Substitutions in a nanobody against a FeoA domain protein

The target is a FeoA domain protein from Candidatus Methanollivieraceae, possibly one domain of a longer chain. Every structure here is predicted, and every verdict on binding is computed from the modelled interface rather than measured.

Target sequence: MTSLNDVEPETTMIVDRIEGDIVIKANLNMVGIFEGVELTVVDTMAPPSKRELYVTTKIGEELVTIGRGLAGKILVS

Starting nanobody: QVQLQESGGGLVQAGGSLRLSCAASGNINIPSYMGWYRQAPGKEREFVAAIVILDPIDFADSVKGRFTISRDNAKNTVYLQMNSLKPEDTAVYYCASEAERLWGQGTQVTVSS

A model of the two together, with the target as the first chain:
Amino acid sequence: MTSLNDVEPETTMIVDRIEGDIVIKANLNMVGIFEGVELTVVDTMAPPSKRELYVTTKIGEELVTIGRGLAGKILVS
Amino acid sequence: QVQLQESGGGLVQAGGSLRLSCAASGNINIPSYMGWYRQAPGKEREFVAAIVILDPIDFADSVKGRFTISRDNAKNTVYLQMNSLKPEDTAVYYCASEAERLWGQGTQVTVSS
Repeated sequence: MTSLNDVEPETTMIVDRIEGDIVIKANLNMVGIFEGVELTVVDTMAPPSKRELYVTTKIGEELVTIGRGLAGKILVS
Repeated sequence: QVQLQESGGGLVQAGGSLRLSCAASGNINIPSYMGWYRQAPGKEREFVAAIVILDPIDFADSVKGRFTISRDNAKNTVYLQMNSLKPEDTAVYYCASEAERLWGQGTQVTVSS
């Protein structure tokens, strides 16, 4: 089990646990991130000047970009 | 298929305000990232503002304190509130989801002096 922040690009993982309160979990659920979902880390899709602050994942046919602070709360295997 | 539609552009006098909307459709989930960019004639497209879920809102230095950004998840819509407008804010404003992979058609904002 590792943090989403530490996953190499083009790697597919399953979400094991989301740390945080109900607000964090609800917002992640709305964008498609919940326990058991399969996601693939892809090249970061973020503002050009701030790309290193974000991680982008592919979930099904949709892309999901979140800040790395939030990504550190998502544990995957 | 995801689609973006900007609206709310127009002609305003300097010092005025305008609210732009970007409606997203075709998503299974709400977009995690929505950004606003603008392009003035003869200039490169530049970043204006972005909203990412549960992240601090990011603004270009030229608009800090004058622009705000918000999201209505029920309507899958992001708003750019532009206050204290200046002639140099004149541009076509584009919204983007997932940072440049999906763009709207653009909406013209013209600020007269």

Residues are numbered sequentially along each chain, not by an antibody scheme. The starting design engages the target with all three CDR loops. CDR1 lies across target Met30, Val31 and Gly32, with hydrogen bonds to target Met30, Glu62 and Thr65. CDR2 sets hydrophobic side chains against a largely helical patch that includes target Ile24, Val31 and Leu70, and makes polar contacts with target Tyr54 and Lys50. CDR3 rests on target Met45 and Leu63. Each candidate is made from the best design so far and compared with it.

1. D58T replaces binder Asp58 in CDR2, which lies against target Lys50 and forms a salt bridge with it. The substitution is predicted to diminish binding. Thr58 finds no lasting partner, and CDR1 loses its backbone hydrogen bonds to target Glu62. A neutral hydroxyl is probably a poor stand-in for a carboxylate beside lysine.

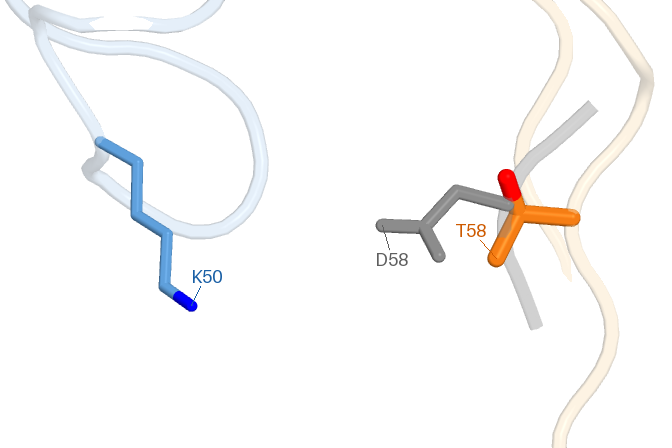
D58T beside target Lys50, with the old side chain in gray, the new one in orange and target residues in blue. The close-ups each come from a single predicted structure, whose polar contacts are dashed; the text goes by what most predictions agree on, which may be fewer bonds.

2. S32N/A99Y alters two small binder residues. Ser32 in CDR1 touches target Val31 and Val64 and hydrogen bonds to the backbone of target Thr65, while Ala99 in CDR3 meets target Met45. Predicted binding falls sharply, and the complex cannot be modelled reliably. Either larger side chain could crowd the interface.

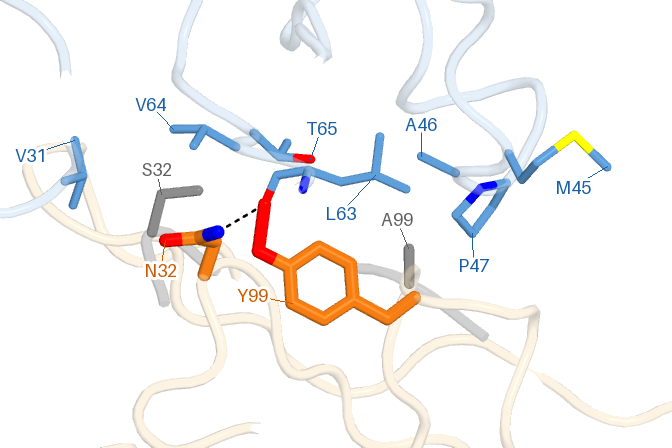
S32N/A99Y near target Val31, Met45, Val64 and Thr65.

3. L54I changes binder Leu54 in CDR2, which nestles among the target's helical residues Ile24, Asn27 and Leu70. This candidate is predicted to diminish binding greatly, and its placement becomes uncertain. Isoleucine is just as hydrophobic but branches nearer the backbone, so the site may depend on leucine's shape.

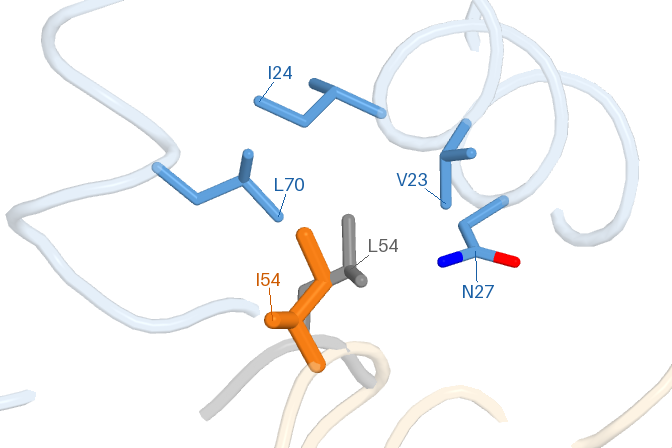
L54I among target Ile24, Asn27 and Leu70.

4. L54M/R101W changes the same leucine along with binder Arg101 in CDR3, which lies on target Leu63. The pair is predicted to diminish binding, and no dependable arrangement emerges. Flexible methionine may fill the leucine site less well, but the bulky tryptophan could equally be responsible.

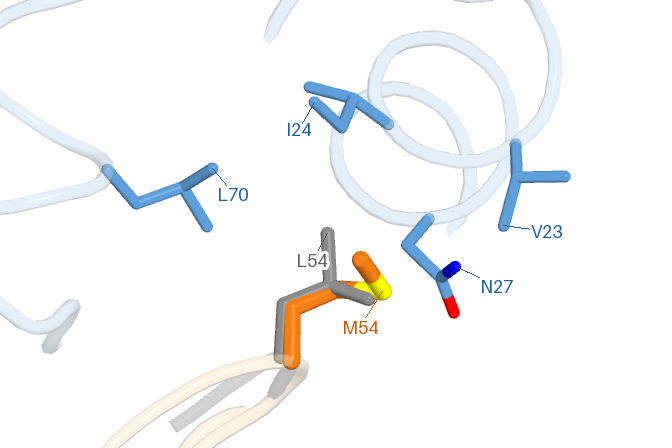
L54M among target Ile24, Asn27 and Leu70.

5. D58S puts serine in place of binder Asp58, the charged partner of target Lys50. Computed binding is diminished, and the nanobody's position is unclear. Like threonine, serine cannot form a salt bridge, which points to the negative charge as the useful feature.

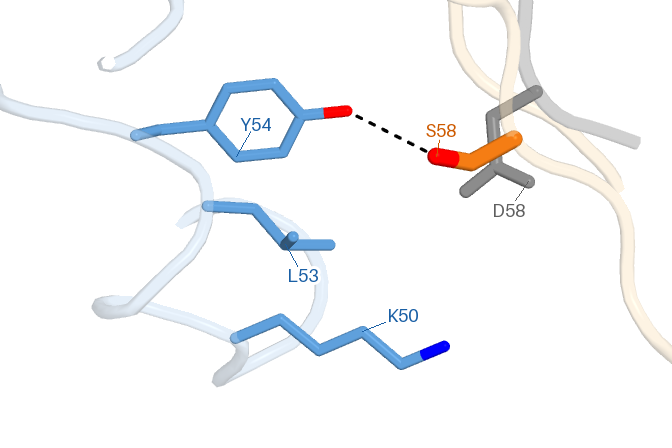
D58S near target Lys50, Leu53 and Tyr54.

6. V52P replaces binder Val52 in CDR2, which sits against the target's strand residues Tyr54 and Ile66. A large loss of binding is predicted, with no trustworthy model of the complex. Proline removes a backbone NH and restricts the chain, so it may distort the loop that presents binder Ile53 and Leu54.

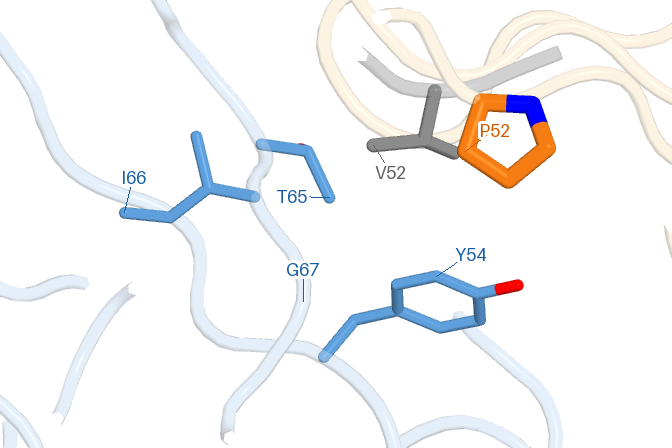
V52P near target Tyr54 and Ile66.

7. A99R/R101Q acts on CDR3, where binder Ala99 touches target Met45 and binder Arg101 touches target Leu63. Together the substitutions are predicted to diminish binding. The modelled arrangement is too uncertain to show why, although shifting a long, charged side chain toward the nonpolar methionine is a plausible cost.

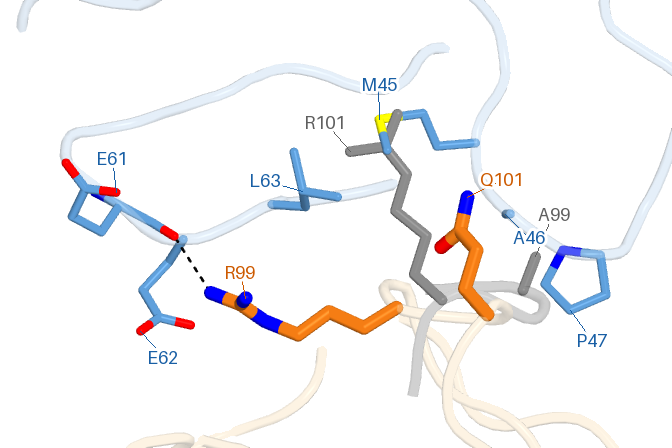
A99R/R101Q near target Met45, Glu62 and Leu63.

8. E98I exchanges binder Glu98 in CDR3, which leans on target Leu63, for a hydrophobic residue. Binding is predicted to diminish steeply, and the nanobody has no well-defined placement. Despite the neighboring leucine, this position may suit a long, polar side chain better than a rigid, branched one.

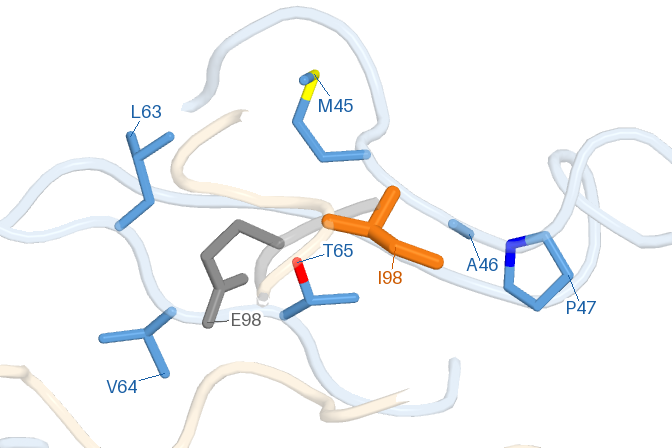
E98I near target Leu63, Val64 and Thr65, with the variant laid onto the earlier design's pose.

9. N29T changes binder Asn29 in CDR1, which contacts target Val31 and Gly32 and hydrogen bonds through its backbone to target Glu62. The prediction is diminished binding, without a reliable structure to explain it. Threonine's branch close to the backbone might sit awkwardly in this loop.

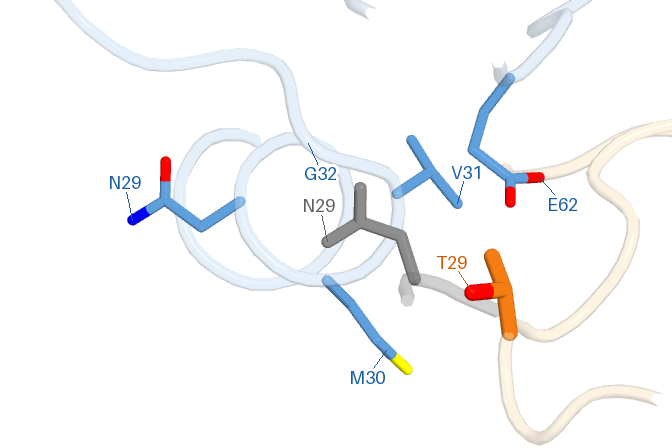
N29T near target Val31, Gly32 and Glu62.

10. Y33D replaces binder Tyr33 in CDR1, whose ring rests on Pro47 in a target loop. This substitution is predicted to diminish binding. The nanobody shifts, and Asp33 hydrogen bonds to target Thr65. Binder Glu98 gains contacts with target Thr44 and Met45, but binder Asn29 leaves target Val31 and Gly32. The new polar contacts apparently do not repay the lost ring and the displaced CDR1.

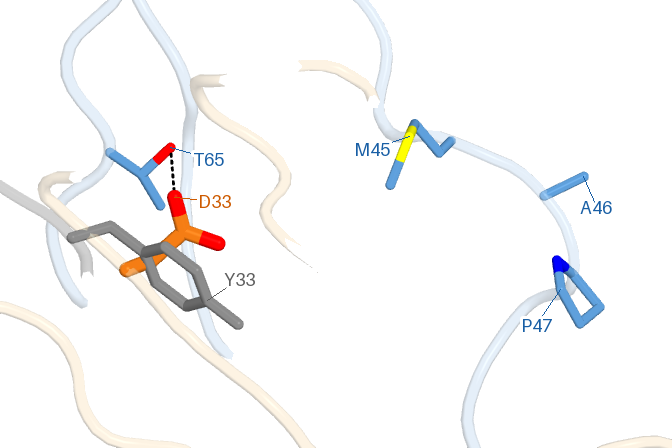
Y33D near target Pro47 and Thr65.

11. I30T/R101Y changes binder Ile30 in CDR1 and Arg101 in CDR3. The isoleucine covers target Met30 and Val31 and shares a backbone hydrogen bond with that methionine, while the arginine lies on target Leu63. Modelled binding is greatly diminished, and the complex is poorly defined. Threonine would offer less hydrophobic surface to the helix, though its effect cannot be separated from the tyrosine's.

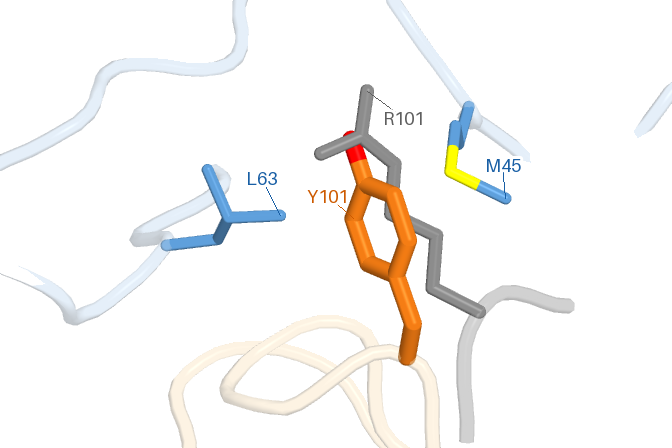
R101Y near target Met45 and Leu63.

12. D55G removes the side chain of binder Asp55 in CDR2, which hydrogen bonds to target Tyr54. The substitution is predicted to boost binding. Gly55 only grazes target Gly67, but binder Pro56 now settles on target Tyr54, framework Asn73 hydrogen bonds to target Asn27, and binder Glu98 reaches target Val64. CDR1 gives up its contact with that valine and its backbone hydrogen bonds to target Glu62. Glycine's small size and backbone freedom probably let CDR2 seat more comfortably. D55G is carried forward.

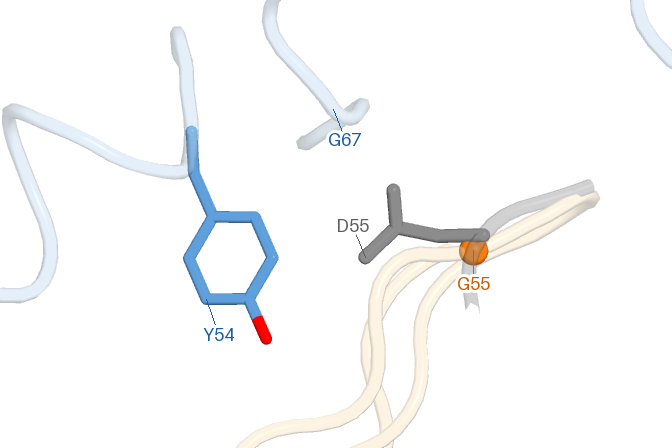
D55G near target Tyr54 and Gly67.

13. N29H/E98Q alters CDR1 and CDR3. In the best design so far, binder Asn29 touches target Val31, while binder Glu98 lies on target Leu63 and Val64 and hydrogen bonds to the backbone and side chain of target Thr65. A large boost in binding is predicted. His29 spreads over target Met30, Val31 and Gly32, Gln98 moves against target Glu62, and binder Asn73 loses its hydrogen bond. The flat ring may cover the helix end better, and a neutral amide may sit more easily near the target's acid. Neither is tested alone, and both are carried forward.

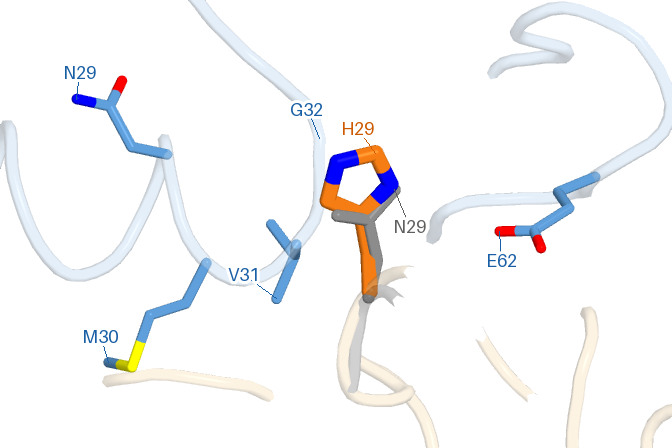
N29H near target Met30, Val31 and Gly32.

14. Y33W/V52A enlarges binder Tyr33, now against target Met45 and Thr65, and shrinks binder Val52, which contacts target Tyr54, Thr65 and Ile66. The combination is predicted to diminish binding severely and yields no convincing placement. Tryptophan may be too large, alanine may leave a gap, or both.

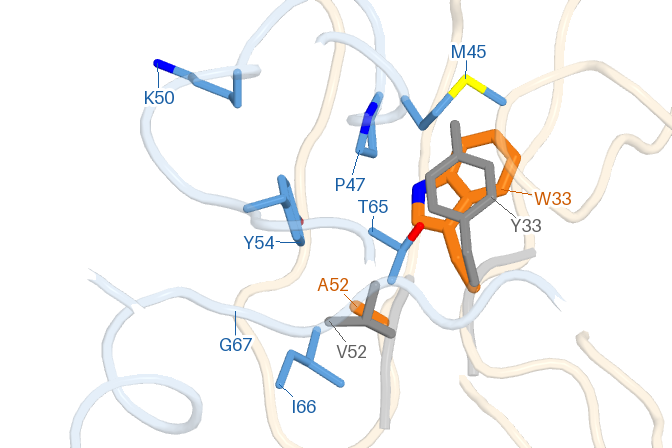
Y33W/V52A near target Met45, Tyr54, Thr65 and Ile66.

15. E100W replaces binder Glu100 in CDR3, which only brushes target Ala46 and Pro47. Predicted binding is diminished. Trp100 lies against target Glu62, and binder Gln98 loses its own contact with that residue. The ring seems to displace an existing interaction rather than add to the interface.

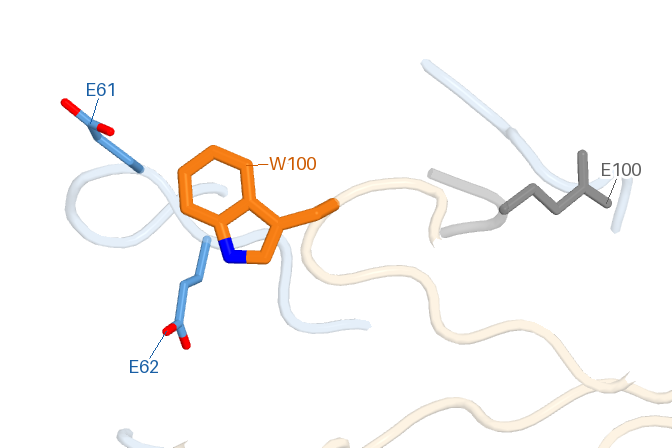
E100W near target Glu61 and Glu62, with the old binder laid onto the new pose.

16. V52I/P56I changes two CDR2 residues. Binder Val52 contacts target Tyr54, Thr65 and Ile66, while binder Pro56 rests on target Leu53 and Tyr54 and makes a backbone hydrogen bond to the tyrosine. The pair is predicted to diminish binding markedly. Ile52 retains only target Tyr54, Ile56 makes only glancing contact, and binder Asp58 loses its salt bridge. Despite gains elsewhere, such as binder Ile53 reaching target Ile66, extra bulk or the loss of proline's rigidity probably unseats the loop.

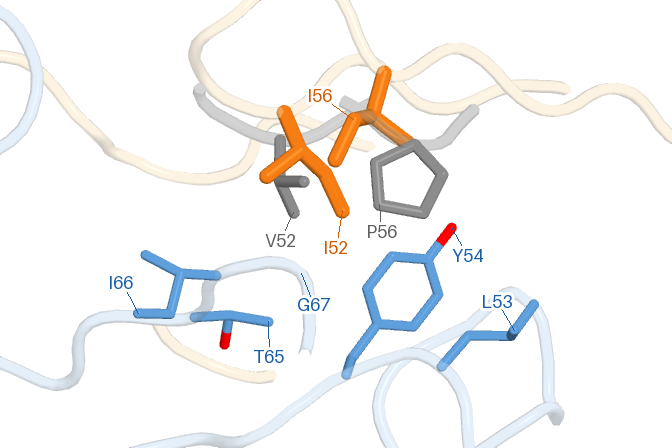
V52I/P56I near target Leu53, Tyr54, Thr65 and Ile66.

17. P31N/D58K replaces binder Pro31 in CDR1, which scarcely reaches target Val31, and binder Asp58, which pairs with target Lys50 and touches target Leu53. Binding is predicted to diminish substantially. Asn31 has no stable partner, and Lys58 keeps only the leucine contact. Target Lys50 turns to binder Tyr33, Tyr37 and Glu100, while binder Ile30 loses its backbone hydrogen bond to target Met30. Charge reversal is a likely cost, in keeping with the other substitutions for Asp58, but removing proline may also loosen CDR1.

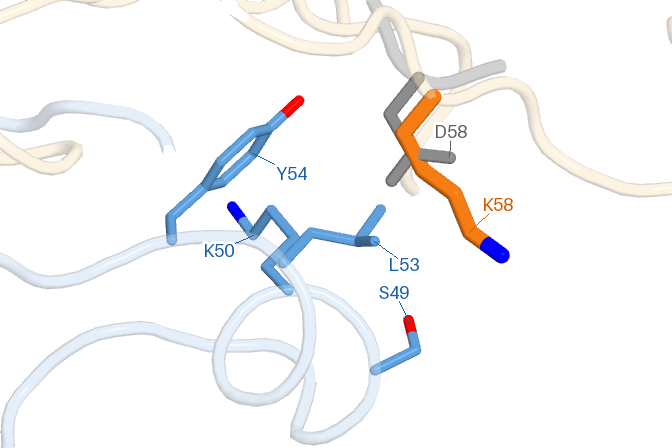
D58K near target Lys50 and Leu53.

18. I53W enlarges binder Ile53 in CDR2, which sits on target Asn27 and Val31. The prediction is strongly diminished binding. Trp53 keeps those contacts and hydrogen bonds to the backbone of target Asn27, and binder Ser32 gains contact with target Val64 and Thr65. However, binder Leu54 loses target Ile24, suggesting that the large ring pries its neighbor away from the helix.

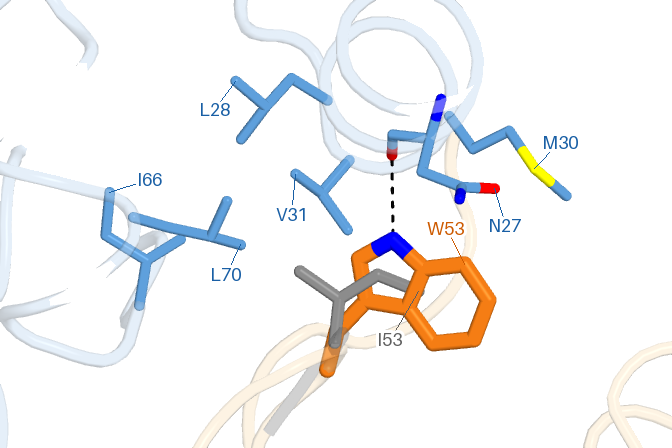
I53W near target Asn27, Val31 and Leu70.

The best design overall is candidate 13, carrying N29H/D55G/E98Q. It is predicted to bind far better than the starting nanobody, and its interface is modelled with confidence.

Final sequence: QVQLQESGGGLVQAGGSLRLSCAASGNIHIPSYMGWYRQAPGKEREFVAAIVILGPIDFADSVKGRFTISRDNAKNTVYLQMNSLKPEDTAVYYCASQAERLWGQGTQVTVSS

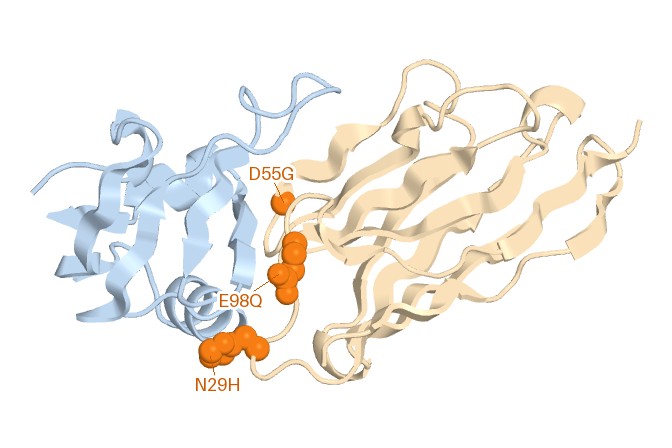
The whole final complex, with the target in pale blue, the binder in pale orange and the side chains that differ from the start as orange spheres.

Against this target, the predictions favor a closely fitted hydrophobic CDR2: binder Val52 on target Tyr54, Thr65 and Ile66, binder Ile53 on target Asn27 and Val31, and binder Leu54 among target Ile24, Asn27 and Leu70. They favor glycine at binder position 55, with Pro56 resting on target Tyr54, and an acidic residue at position 58 to pair with target Lys50.

In CDR1, the favored design has His29 and Ile30 covering target Met30 and Val31, a small Ser32 hydrogen bonding to the backbone of target Thr65, and the Tyr33 ring against target Met45. In CDR3, it has a polar, neutral Gln98 beside target Glu62, with Ala99 and Arg101 on target Leu63. Apart from Tyr33, these specific choices rest mainly on paired substitutions, so their individual value is less certain.

The predictions argue against removing the negative charge at binder position 58, putting proline at 52, placing side chains that branch near the backbone at 29, 54 or 98, and adding tryptophan at 53 or 100. On this surface, a new hydrogen bond or a larger side chain appears to be worth little if it disturbs the fit of neighboring residues.